# Designing a minibinder against a Streptomyces LysR substrate-binding domain

The target was a LysR substrate-binding domain-containing protein from Streptomyces.

Target sequence: MRLLDELRTGRHGSVAIATGSTTIRHFMGASVKEFRHAFPDVRLEFHTERSSERCLDALRTGLVELAWVTITPDVHGLEQRPVTDLDWVLAVHRDDPLAAEPALSLADLSRTQLIRPPAGTSSGRQVDERLGRGPTGATDWDTALLLAELGLGHALVPAAPGVTSHPDPLCLIPVRGLAPLEVGWAARQWSALSPSATAFADTVIAHLDARGGTAGEREAS

Starting binder sequence: MTREEKKETMRKKIRRAIAEVRADPDLSPEEKQVFVNSHLDTLQNALDILGIQQGEVLTDEDINGN

Folding the sequences together gives this model.
């Protein structure tokens, strides 16, 4: 009786999620804590992958119920729900002359020590479509950002909440001419999600909506 | 900064981030391990690029926080 009600309301069970390992920190850190507080008897199982395509493969094989992905057209046999758009920025050390630029064009990027998004990912392909193929990029956004912090290049990354919240010692310079990176949830079929999976997906969506509003405001002086 | 000073700066930054994860009472042991592994992967990838060395080893301090 009690257990059946908890399963029915999503208060007991487990949720398997595929996502990029650094993506969890950028999008889900606070959501995981809030969800655990509200649903202490639900186990979250994170399956980290190097790309959105690998996350989609984990959905297809039934390894996970949810995947956090870059939204792309033509994901065969899967359903996607966009959650937020991320503008592109070039992360440079605050002492770099580029830090004084209010924005950069795509043409300006040819004059940078560009660290690209990982090759073979949706974000990497979006950049390759506009800039042409280039040197192999970092393995993930956080590696690119860490290198930029050390003055070893300029990281081209989406302006995810984790990137924009604590940029120091980096300056984040808007890049014009790249369409915003659309990210969100994927599932085999939304109507087939477990109650616990639905609750977790909703927690992340609600958290990003709240942060989006807060992230748009400047600090009080 | 020298290459070795840059590597040490990265190690200190990542060690601090891992300590914050391990100290978080709102994360399960499994969730903590996922976030810690994510940080260690980032450090290893960056060290590989800086060192151009296969097998630059994460130290016990990197993994365990001291």

Every structure described here, and every gain, loss or lack of change in binding, was a computational estimate rather than a measurement.

## Along the binder's second helix

The first candidate carried V34L, and its binding to the target was predicted to be about unchanged. The binder's V34, in the second helix, had rested against the target's F46. Leucine kept that contact and also reached the target's I24, while the binder's F35 lost touch with the target's G29. The larger hydrophobic side chain apparently fitted without adding any net benefit, and the starting design remained the current lead.

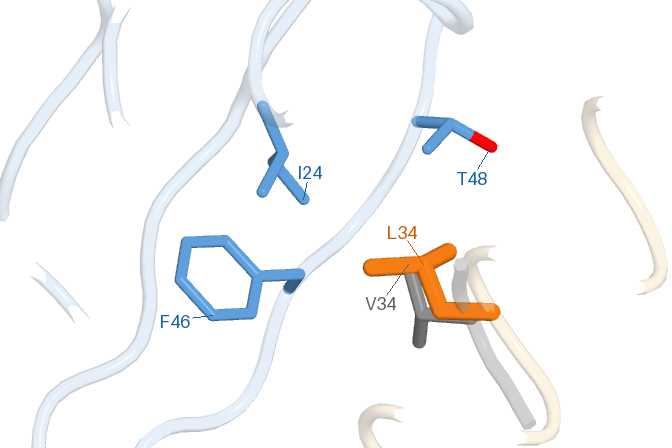
The V34L swap beside the target's I24, F46 and T48, with the old side chain in gray, the new one in orange and target residues in blue. Dashes in these pictures mark polar contacts in a single prediction; the text goes by what most predictions agree on, which may be fewer bonds.

With L50K in place, the binder was predicted to hold the target far more loosely. The binder's L50 had lain against the target's L152, a pairing of two nonpolar side chains. The lysine candidate could not be placed on the target with confidence, so its contacts were unknown. The cost of bringing a charge against a hydrophobic surface was a plausible cause, and L50 stayed.

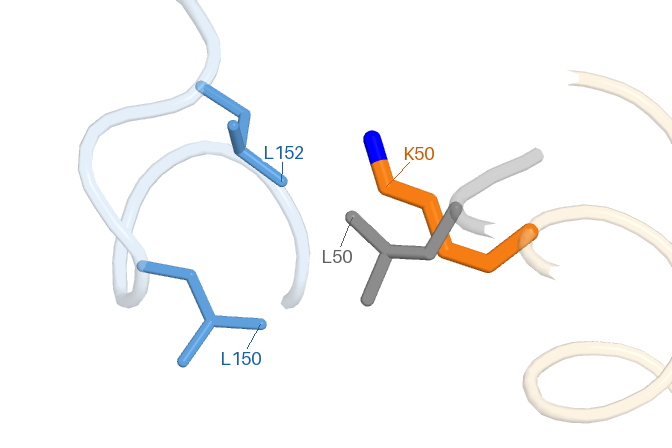
The L50K variant laid onto the earlier design's pose, near the target's L150 and L152.

Judged against the current lead, the V34Q candidate had a firmer predicted hold. Glutamine only grazed the target's F46, where valine had made steady contact. Elsewhere, the binder's M1 met the target's L150 and its N45 gained a hydrogen bond to the target's T143, while its E31 and F35 lost contacts with the target's V32 and G29. The benefit may have come from this wider adjustment, since the glutamine's own contacts did not explain it. This candidate became the current lead.

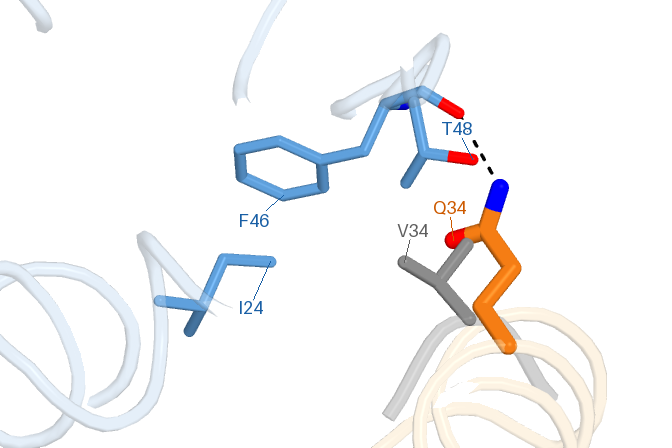
The V34Q swap with the target's I24, F46 and T48.

The predicted consequence of A46Q was greatly weakened binding. The binder's small A46 had sat against the target's L146. Glutamine kept that contact and added a hydrogen bond to the target's T143, but the binder's S38 lost its hydrogen bond to the target's R25, and its D26 and T42 drew away from the target's K33 and D142. A long polar side chain probably suited this largely hydrophobic spot poorly, gaining one bond at the expense of the surrounding fit. The swap was dropped.

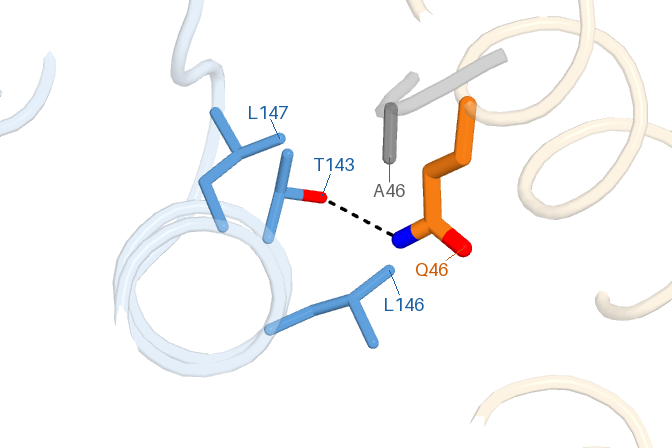
The A46Q swap with the target's T143, L146 and L147.

For H39Y, the modelled interface was likely far worse than that of the current lead. Histidine and tyrosine at this second-helix position both lay against the target's R25, so the contacts offered no explanation. The larger ring may have been harder to accommodate, and H39 was retained.

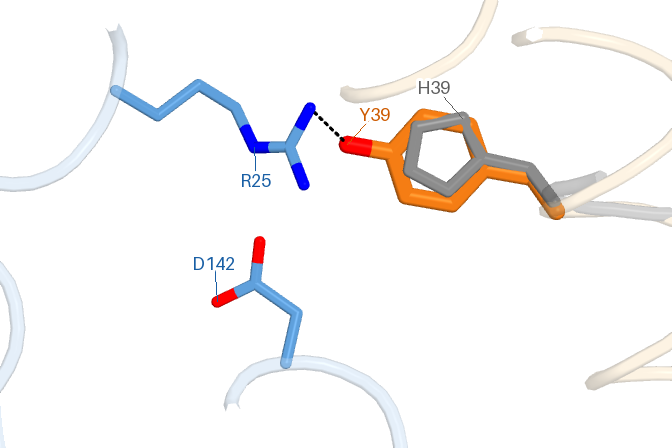
The H39Y swap near the target's R25 and D142, with the old binder laid onto the new pose.

Binding after A46V was predicted to improve. Whereas alanine had touched only the target's L146, valine reached its T143, L146 and L147. Read alongside A46Q, this suggested a site with room for a little more bulk, provided that the side chain was compact and nonpolar. The candidate, carrying both V34Q and A46V, became the current lead.

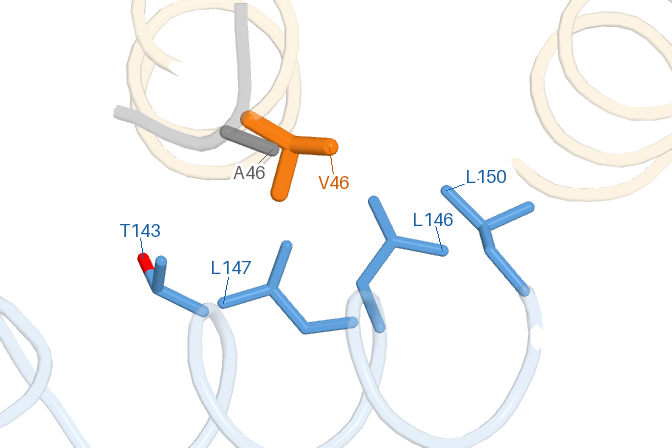
The A46V swap with the target's T143, L146, L147 and L150.

## The flanking helices and positions 34 and 45

Once K7I and N64H were introduced together, the binder was expected to bind about as before. Position 7 lay in its first helix and position 64 in its third, and neither made lasting contact with the target before or after the swaps. A neutral result was consistent with that, and the pair was not carried forward.

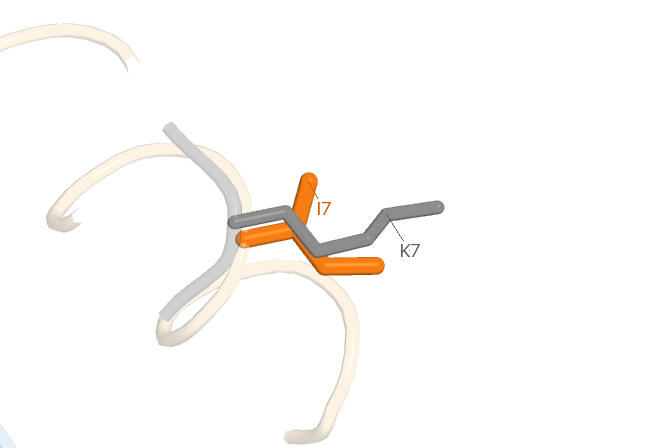
The K7I swap, with no target residue close enough to be drawn.

Compared with the current lead, the candidate combining K7I and Q34V had a firmer computed grip. The binder's I7 again made no steady contact. In the current lead, Q34 had formed a hydrogen bond to the backbone of the target's F46; valine exchanged this for nonpolar contacts with the target's I24 and F46. The binder's F35 also gained contacts with the target's R25 and G29, and its E31 with the target's V32, although its N45 no longer leaned on the target's T139.

Both swaps entered the current lead, and neither could be credited alone. Because the earlier move from valine to glutamine had also been favored, the preference at position 34 may have depended on the rest of the binder, which now included V46 and I7.

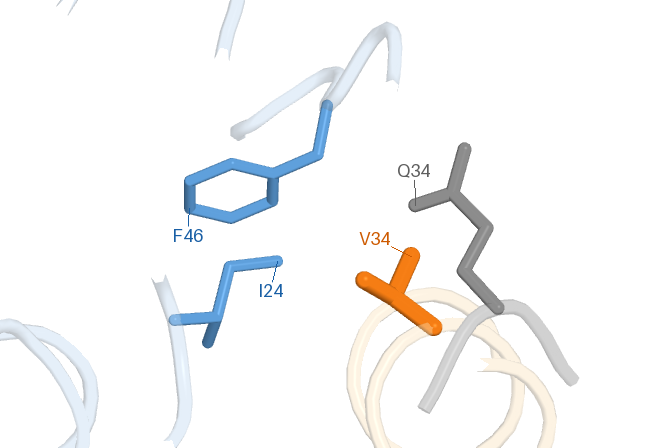
The Q34V swap with the target's I24 and F46.

M1Y resulted in weakened predicted binding. At the binder's N-terminus, methionine had touched the target's L150. Tyrosine preserved that contact and added a hydrogen bond to the target's H93, so the contacts did not account for the decline. As with A46Q, an extra hydrogen bond was no guarantee of a better design, and M1 stayed.

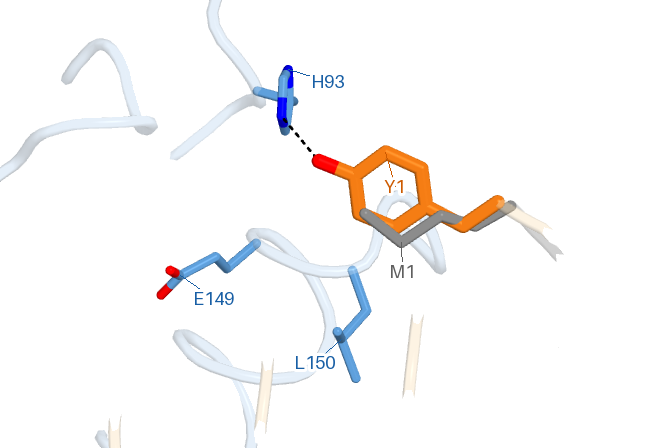
The M1Y swap with the target's H93, E149 and L150.

The interface predicted for N45L was likely worse than the current lead's. The binder's N45, in the second helix, had formed hydrogen bonds to the target's D140 and T143. Leucine could make neither and touched only the target's T139, while the binder's T42 lost contact with the target's L146. This polar patch appeared to need a hydrogen-bonding partner, even though the neighboring binder position, 46, had favored a hydrophobic one. N45 was kept.

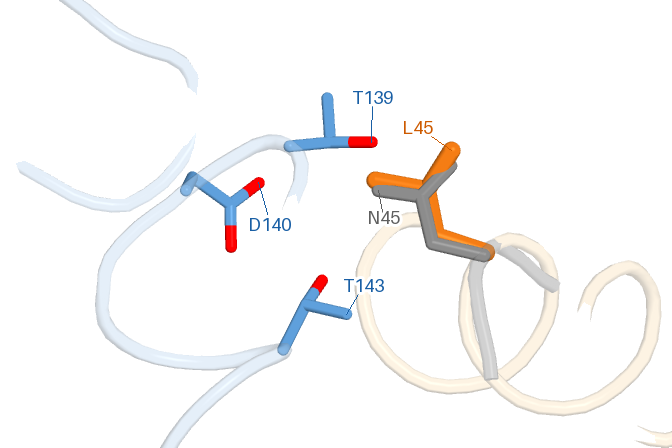
The N45L swap with the target's T139, D140 and T143.

## Around the target's charged side chains

After the paired swaps M10I and E30R, predicted binding was reduced. In the binder's first helix, isoleucine touched the target's L150 as methionine had. In the second, arginine replaced a glutamate lying against the target's R43, bringing two positive charges together. The binder's T42 and V46 also lost contacts with the target's L146 and L147, respectively. Repulsion was a reasonable suspect, but the swaps were not tested separately, and neither was adopted.

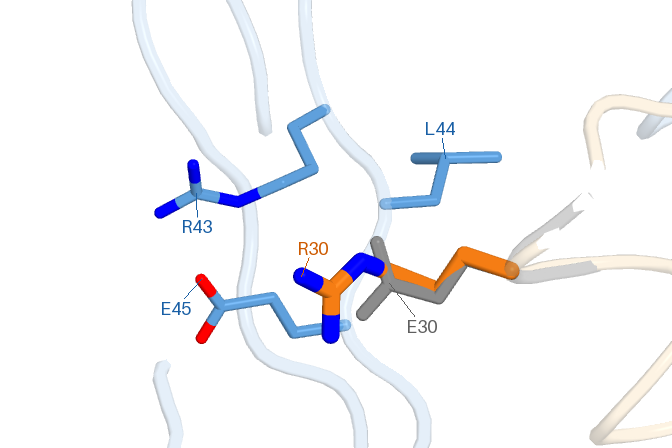
The E30R swap with the target's R43, L44 and E45.

With D24E and E31R, the binder was modelled as binding far more loosely. Glutamate at binder loop position 24 preserved the salt bridge to the target's K33. The binder's E31 had touched the target's V32; arginine instead met the target's L44, hydrogen bonding to its backbone, and came close to the target's positively charged R36. The binder's D26 and L27 lost contact with the target's K33, and its V34 with the target's I24. Charge repulsion may have unsettled this region, though the longer side chain at position 24 could also have contributed. The current lead stood.

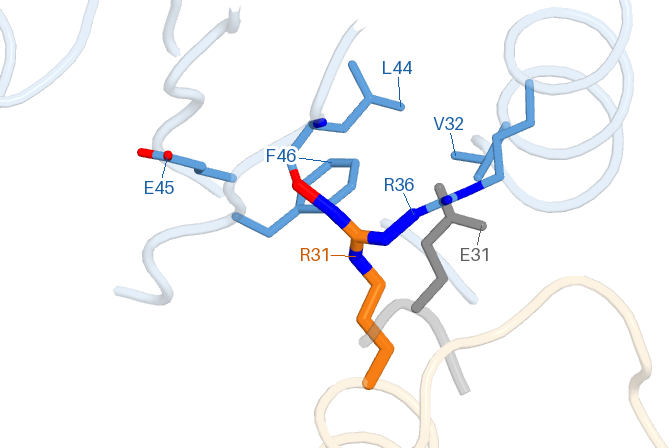
The E31R swap with the target's V32, R36, L44, E45 and F46.

Set against the current lead, the D26Q candidate's predicted hold was neither firmer nor looser. Glutamine in the binder's loop rested against the target's K33, just as aspartate had. The negative charge here seemed dispensable, perhaps because the binder's D24 supplied the salt bridge to that lysine. The swap was not taken up.

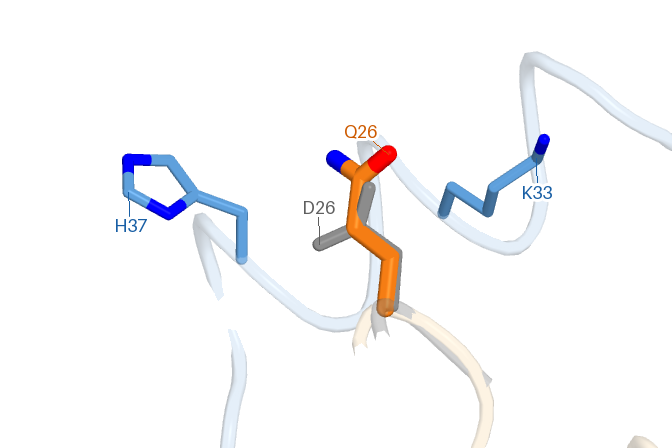
The D26Q swap with the target's K33 and H37.

The expected effect of E31D was to preserve binding at about the same level. The shorter acid kept contact with the target's V32 and formed a salt bridge with its R36, but the backbone of the binder's S38 lost a hydrogen bond to the target's R25. Gain and loss may have offset each other. Either acid appeared acceptable beside this positive patch, and E31 remained.

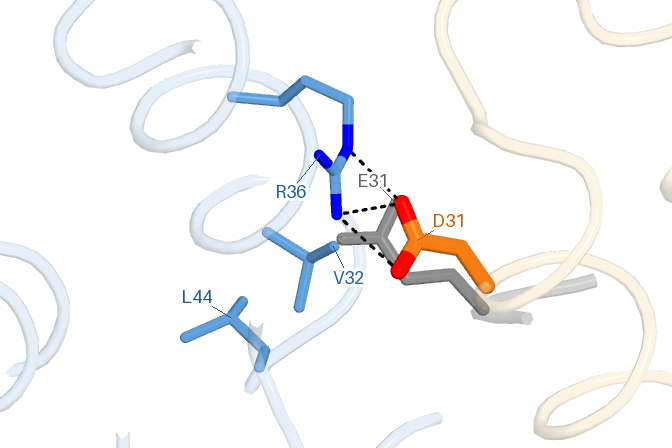
The E31D swap with the target's V32, R36 and L44.

For D26H, the computed interface was likely on a par with the current lead's. Histidine lay against the target's K33, as aspartate and glutamine had, which suggested that this loop position tolerated varied polar side chains. D26 was left in place.

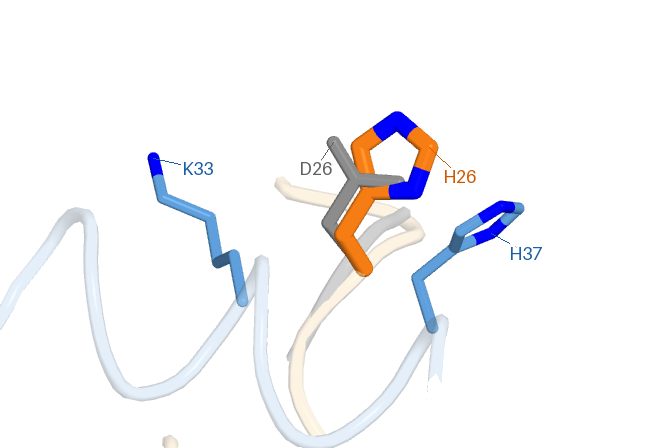
The D26H swap with the target's K33 and H37.

Binding after K13L and F35M together was predicted to be sharply reduced. The binder's K13, in the first helix, had touched the target's L146 and formed a salt bridge with its E149; leucine only touched E149. Methionine at position 35 kept the phenylalanine's contacts with the target's I24 and R25 but missed its G29. The binder's S38 and T42 also each lost a hydrogen bond to the target's R25. The missing salt bridge, the missing aromatic ring or both could have been responsible, and neither swap was kept.

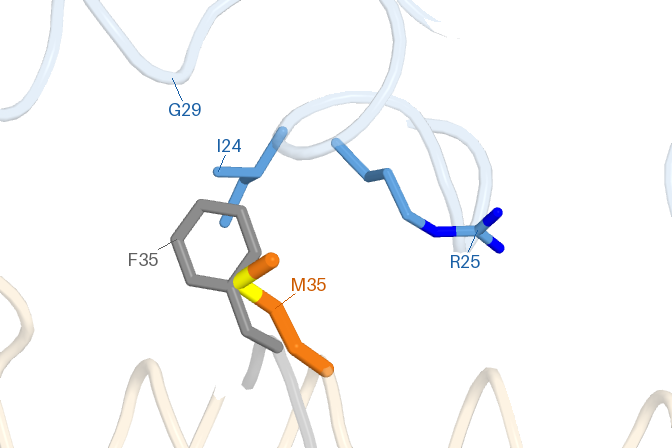
The F35M swap with the target's I24, R25 and G29.

## The complex as a whole

The best design overall was the candidate made by K7I and Q34V. Since position 34 had returned to valine, it differed from the start only by K7I and A46V. Its predicted binding was far better than the starting design's, and its interface was modelled with confidence.

Final binder sequence: MTREEKIETMRKKIRRAIAEVRADPDLSPEEKQVFVNSHLDTLQNVLDILGIQQGEVLTDEDINGN

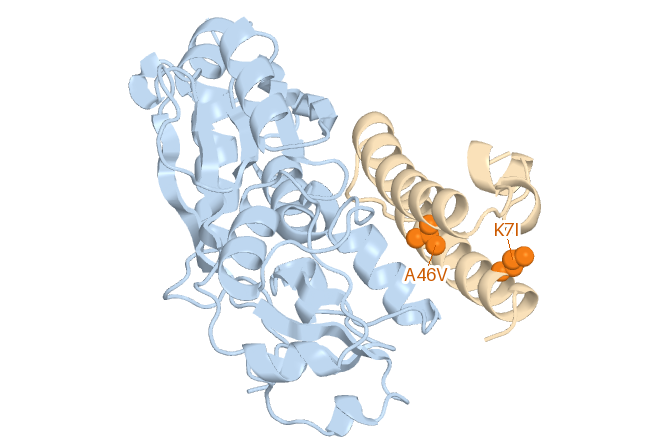
The whole final complex, with the target in pale blue, the binder in pale orange and the side chains that differ from the start as orange spheres.

The predictions favored a binder whose second helix carried most of the interface. Against the target's hydrophobic L146, L147 and L152, they favored compact valine at binder position 46 and leucine at 50, with I49 in support. The target's D140 and T143 suited a hydrogen-bonding asparagine at binder position 45. Around the target's R25, the best design used F35, H39 and hydrogen bonds from S38 and T42. Its first helix covered the target's L150 with M1, T9 and M10 and paired K13 with the target's E149, although K13 and F35 were only tested together.

Acidic binder residues at 24, 30 and 31 were compatible with the target's K33, R43 and R36, while binder positions 26 and 34 allowed more variety. The predictions argued against a charge at binder position 50, a long polar side chain at 46, leucine at 45 and tyrosine at 1 or 39. Less certainly, because the evidence came from paired swaps, they also argued against arginine at 30 or 31, facing the target's own arginines.